The target is a bacterial peroxiredoxin: MKLLILVNSDQHLEHVLGIARAAANKKHEVMIFTMDEGVRLLASASFIELAGLANLSMSICKHSAERLEIGLEDLPEEITVGSQLQNALMAHEADRMVVF

The starting binder is a nanobody, numbered sequentially along its chain: QVQLVESGGGLVQAGGSLRLSCAASGFIISLYTVGWYRQAPGKQRELVAAITSDGVPMYADFVEGRFTISRGNAKNTVYLQMNSLSVEDTAVYYCATINPFRRPPRNDYWGQGTQVTVSS

Structure prediction before any mutation:
């Protein structure tokens, strides 16, 4: 199964962690797209560590990071800087989408 | 063995058109989502257009209806028709396969790029 987790708030970290780990443990393909206030979760080590899980990819909306003045220069190389077109491709390919 | 080769770039006057080609060898390109990226001097590479493996074209907002991505599956090729070109479209254009769910994305196949230069 291809699961898209769209994170647009920084208020639901524990739910994001739980769903992402459970889905990755079940060998689903997981993509996290982080935008709006959700970009603030880059300060969380536990959120960043999700990008190290097998079958999980993480991308960050460049526009949202710029608007919040959050620097992306120290991101692990596993984390991709993306665009709305990239998000549309992910949404087209996903079997399920959840929003936090 | 596996290659993507871009062609069709060149110098064109503003308002003109170019058709870029992305020819694949060593694999079947129609099994992949394929995108066209561009990179202008001093700027980051940006996704311009993509076509999914099931044939759905998608475009960045700045394209504003001027470009069309398509497949020529009999020729194992993806095209980008670019119309109404302006100086802001000047860049090296690259094609690449895209797998948004595969980690890391850098394992996708990339071409060498073709220069597009739009003069005023």
């Amino acid at each position: 199964m291809k699961l898209l987790i769209l994170v647009n708030s920084d208020q639901h970290l524990e739910h994001v962690l739980g769903i992402a780990r459970a889905a990755a443990n079940k060998k689903h393909e997981v993509m996290i797209f982080t935008m709006d206030e959700g970009v603030r979760l880059l300060a969380s080590a536990s959120f960043i560590e999700l990008a190290g899980l097998a079958n999980l990819s993480m991308s960050i909306c460049k526009h949202s990071a710029e608007r919040l003045e959050i620097g992306l220069e120290d991101l692990p190389e596993e984390i991709t800087v993306g665009s709305q077109l990239q998000n549309a491709l992910m949404a087209h390919e996903a079997d399920r989408m959840v929003v936090f | 063995q596996v290659q993507l080769v871009e062609s069709g770039g060149g110098l064109v006057q503003a308002g003109g058109s170019l058709r870029l080609s992305c020819a694949a060898s060593g694999f079947i390109i129609s099994l992949y989502t394929v995108g066209w990226y561009r990179q202008a001097p001093g700027k980051q590479r940006e996704l311009v257009a993509a076509i999914t493996s099931d044939g759905v074209p998608m475009y960045a907002d700045f394209v504003e209806g001027r470009f069309t991505i398509s497949r020529g599956n009999a020729k194992n090729t993806v095209y980008l028709q670019m119309n109404s070109l302006s100086v802001e479209d000047t860049a090296v254009y690259y094609c690449a396969t895209i797998n948004p769910f595969r980690r890391p994305p850098r394992n996708d196949y990339w071409g060498q790029g073709t220069q597009v230069t739009v003069s005023s």

All structures and binding effects described here are computed, and none has been measured.

The first mutant, P105->Q in the binder's CDR3, is predicted to leave binding about the same. Neither proline nor glutamine keeps a steady contact with the target, so the new amide appears to have nothing to work with. The starting design remains the baseline.

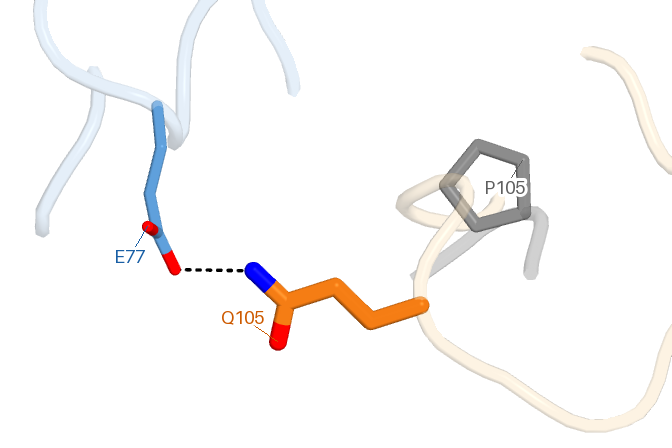
P105->Q near target E77, with the old binder laid onto the new pose, the old side chain gray, the new one orange and the target blue. The close-ups each come from a single predicted structure, whose polar contacts are dashed; only those that persist from model to model count as bonds in the text.

The CDR2 swap V56->L has little effect on expected affinity and is not kept. Leucine rests against target H92 just as valine does. Binder M58 gains a contact with target L85, to no evident benefit.

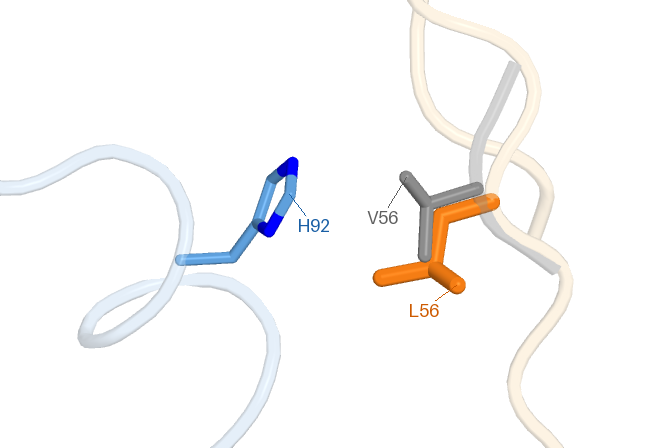
V56->L beside target H92.

Pairing Y59->I in CDR2 with F101->M in CDR3 is predicted to weaken binding. Position 59 only grazes target L85 in either form. F101, by contrast, lies across target K2, L3, E29, V30, M31, M90, E93 and A94, of which methionine retains K2, E29 and M31. The flexible chain may fit this site less well, although the swaps are not tested separately. The baseline stands.

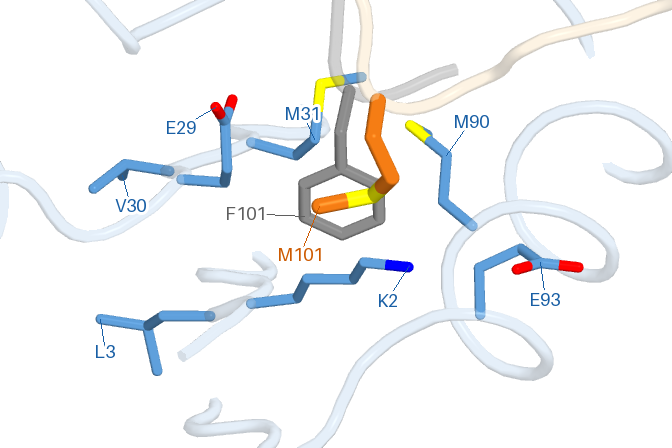
F101->M among target K2, E29, M31, M90 and E93.

With V56->W, affinity is expected to fall. Tryptophan still meets only target H92, while binder M58 reaches target L85 and binder R102 forms a salt bridge with target E29. These added contacts do not explain the loss. Since valine and leucine are both tolerated, the indole may simply be too bulky, and valine stays.

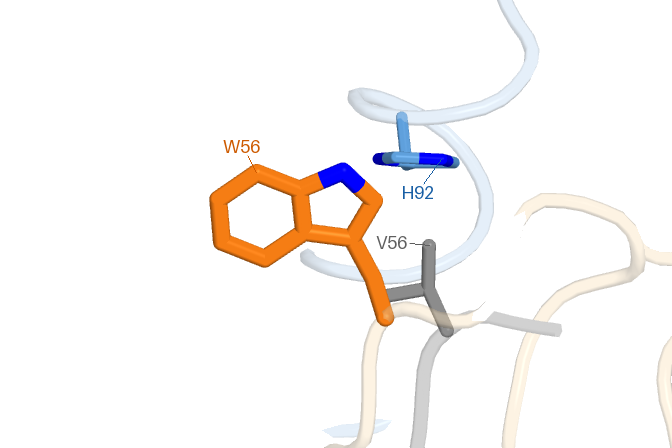
V56->W beside target H92.

A mutant carrying T52->Q in CDR2 and R103->N in CDR3 is predicted to weaken binding and is set aside. In the baseline, T52 touches target H92, and R103 hydrogen-bonds to the backbone of target A51 while lying against target S57 and E78. The mutant cannot be placed reliably on the target, so what replaces these contacts is unknown.

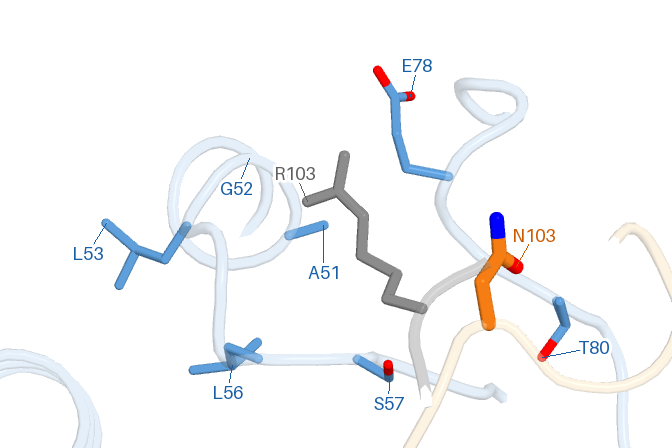
R103->N with target A51, S57, E78 and T80.

The CDR2 swap A50->W is expected to reduce affinity sharply. Alanine's methyl group sits against L89 on a target helix, whereas the tryptophan mutant has no dependable bound structure. A space suited to a methyl probably cannot take an indole, and alanine is retained.

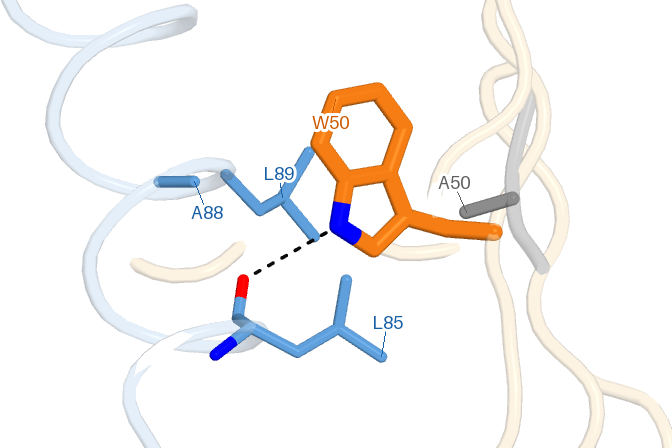
A50->W with target L85, A88 and L89.

Together, the CDR3 swaps R103->N and D108->N are predicted to strengthen binding. N103 gives up arginine's contacts to touch and hydrogen-bond with T80 on a target strand, while position 108 has no steady contact before or after. Binder F101 also gains target L4, and binder Q44 loses its hydrogen bond to target K62. A short amide may suit the strand better than a long cation, though removing the charge at 108 could also matter. The result casts suspicion on T52->Q in the earlier pair. Both asparagines enter the baseline.

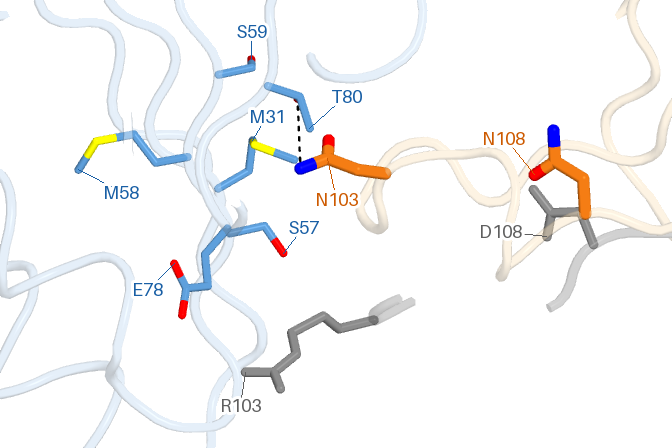
R103->N and D108->N with target S57, E78 and T80, the old binder laid onto the new pose.

Combining M58->T in CDR2 with F101->I is predicted to weaken binding severely, and neither swap is kept. M58 spans target A88, L89 and H92, while F101 covers the patch around target M31. The mutant's position on the target is too uncertain to assign contacts. Shortening two well-packed side chains at once may be the cause, but their shares cannot be separated.

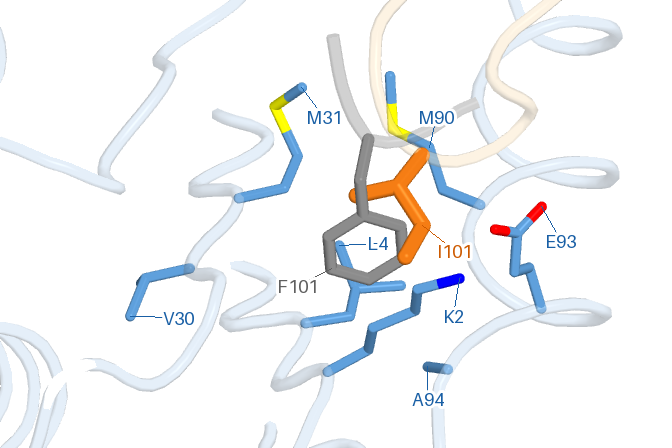
F101->I with target K2, M31, M90 and E93, the mutant laid onto the earlier design's pose.

On its own, F101->L is expected to enhance affinity, and it is carried forward. Leucine covers less of the target than phenylalanine, keeping K2, E29, M31 and E93. Its neighbors gain, however: the backbone of binder P100 hydrogen-bonds to target S57, and binder N103 meets target S57 and E78. Leucine's particular shape plausibly lets the whole loop settle better.

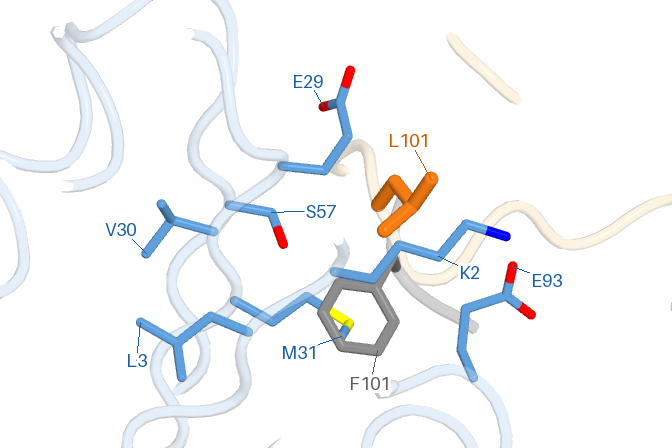
F101->L among target K2, E29, M31, S57 and E93.

Next door in CDR3, P100->V is predicted to strengthen binding. Valine preserves proline's contacts with target L89, M90 and E93 and the backbone hydrogen bond to target S57, and it also reaches target M31. This extra nonpolar packing seems to outweigh the contacts that binder N103 and P104 lose with target T80. V100 joins the baseline.

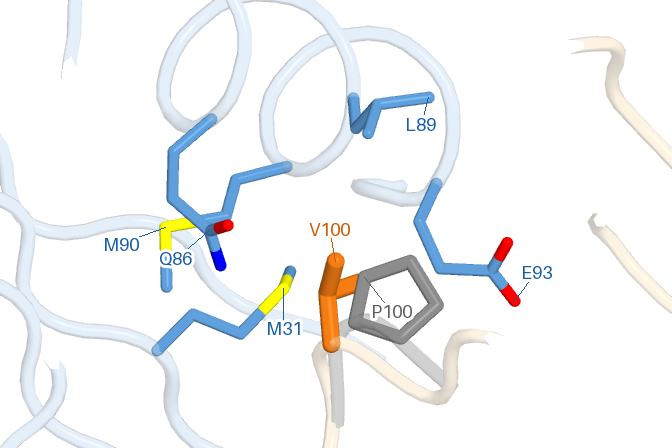
P100->V with target M31, L89, M90 and E93.

Reversing a CDR2 charge with D54->R is expected to reduce affinity. Aspartate hydrogen-bonds to target H92, whereas arginine merely brushes it. The short carboxylate is probably the better partner for the histidine ring, and it stays.

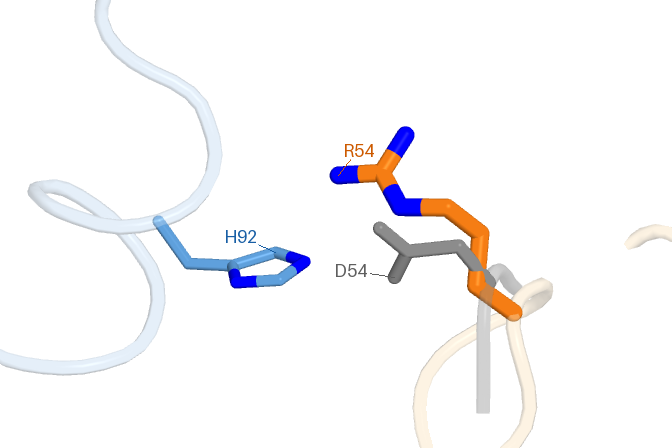
D54->R beside target H92.

For the double mutant V100->P and L101->P, predicted binding is far weaker. The binder shifts, and P100 only skims target E29 in place of valine's packing and backbone hydrogen bond. P101 touches target E29 and M31 but loses K2 and E93. Binder N103 also leaves target S57 and E78, although binder T33 gains a hydrogen bond to target E93. Proline at 100 packed against the target in earlier designs, so the second proline, or the rigid pair, likely distorts the loop. The baseline is unchanged.

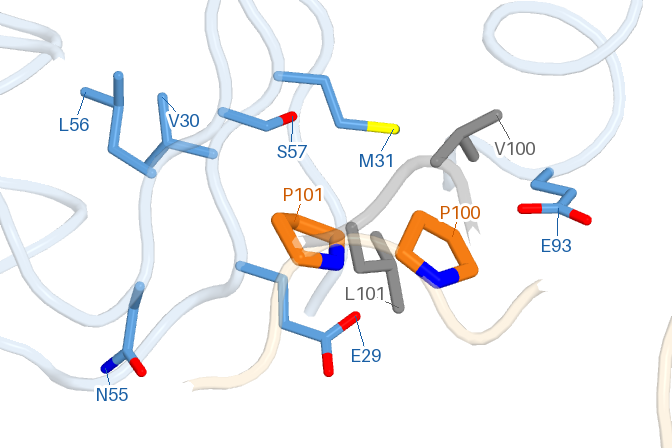
V100->P and L101->P with target E29, M31, S57 and E93.

The CDR2 swap S53->R leaves expected affinity roughly where it was and is not adopted. Serine has no lasting contact, while arginine forms a salt bridge with target E93 but also comes close to the positive charge of target K2. Attraction and repulsion may cancel.

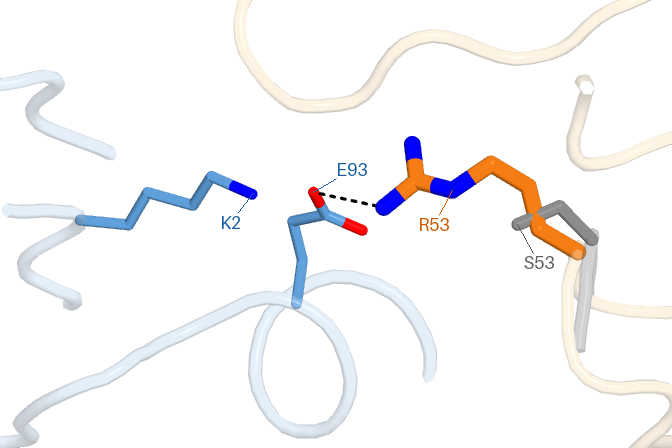
S53->R with target K2 and E93.

Introducing M58->L with L101->H is expected to reduce affinity greatly. L58 keeps target A88 and L89 but no longer reaches H92. H101 keeps target K2 and M31 and trades E93 for E29. Either the shorter reach along the helix or a polar ring against target M31 could be responsible, and both swaps are dropped.

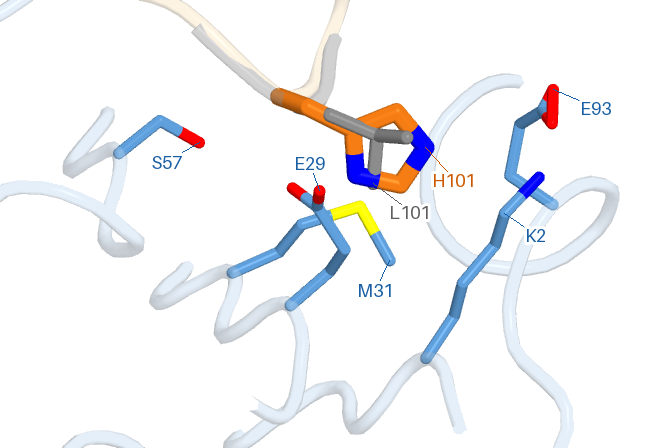
L101->H among target K2, E29, M31 and E93.

The CDR3 mutant with V100->G and R102->Y is predicted to weaken binding by a wide margin. Lacking valine's side chain, glycine makes only glancing contact with target K2 and M31. Tyrosine replaces the salt bridge to target E29 with packing and a hydrogen bond at target E93. The binder moves, with its I98 leaving target L89 and its L101 leaving target K2 and M31. A lost hydrophobic anchor, a looser backbone and a lost charge pair may all contribute. The baseline holds.

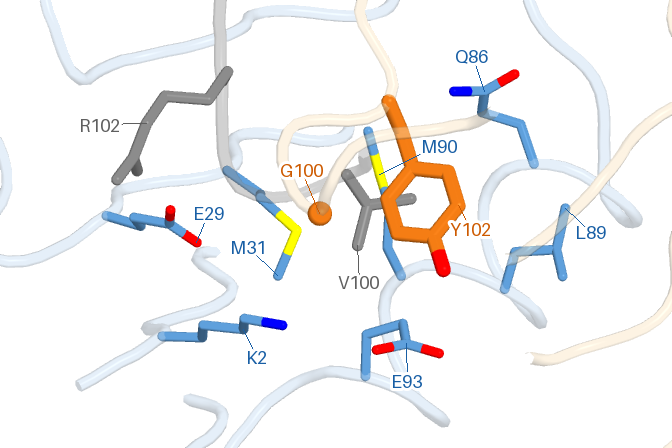
V100->G and R102->Y with target K2, E29, M31, L89 and E93, the old binder laid onto the new pose.

With L101->Y, expected affinity drops steeply. Tyrosine keeps leucine's contacts, adds target E29, and hydrogen-bonds to both the side chain and backbone of target E93. Meanwhile, binder V100 loses target L89, and binder N103 loses its hydrogen bond to the backbone of target E78. The larger, more polar ring apparently makes its contacts at its neighbors' expense, so leucine remains.

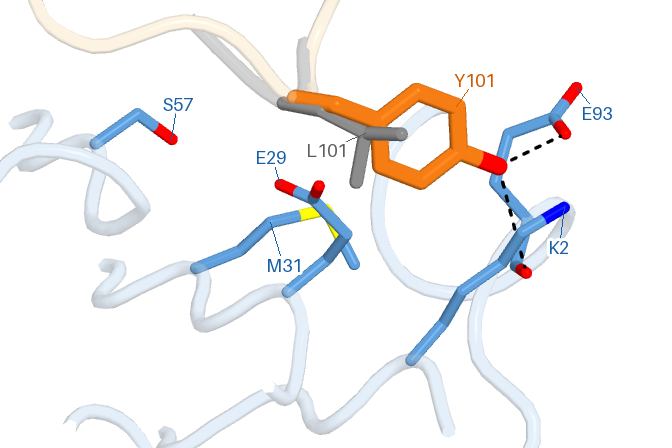
L101->Y among target K2, E29, M31 and E93.

The best design carries P100->V, F101->L, R103->N and D108->N. It is predicted to bind far more strongly than the starting nanobody, with moderate confidence in the modelled interface.

Its sequence is: QVQLVESGGGLVQAGGSLRLSCAASGFIISLYTVGWYRQAPGKQRELVAAITSDGVPMYADFVEGRFTISRGNAKNTVYLQMNSLSVEDTAVYYCATINVLRNPPRNNYWGQGTQVTVSS

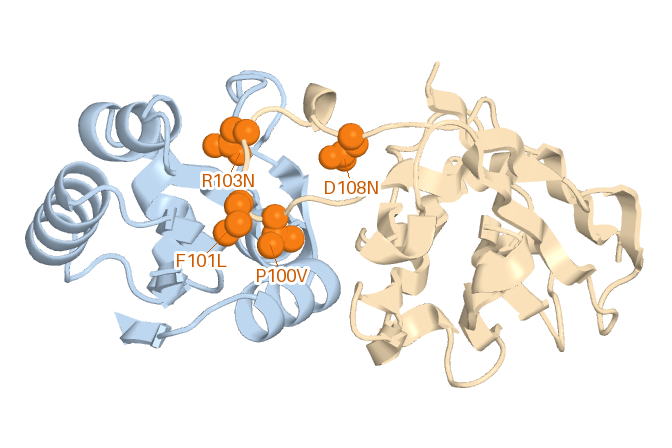
The whole final complex, with the target pale blue, the binder pale orange and the side chains that differ from the start as orange spheres.

The predictions favor a binder that holds two neighboring surfaces. One is the target helix bearing L85, A88, L89 and H92. Binder L47, A50, M58 and I98 cover its nonpolar face, while T52, D54 and V56 gather around the histidine. The preferred choices here are a small residue at 50, threonine at 52, a hydrogen-bonding aspartate at 54, a modest aliphatic chain at 56 and probably methionine at 58, although 52 and 58 are changed only in pairs.

The other surface is where target strand residues K2, E29, M31 and S57 adjoin helix residues M90 and E93. There the predictions favor valine at binder position 100 and leucine at 101, accompanied by R102 paired with target E29 and by N103, which in the final model hydrogen-bonds to the backbone of target A51, M58 and E78. They disfavor tryptophan at 50 or 56, arginine at 54, tyrosine at 101, and combinations that stiffen or loosen the loop at 100 and 101. A side chain that lets its neighbors stay seated tends to fare better than one that only adds contacts of its own.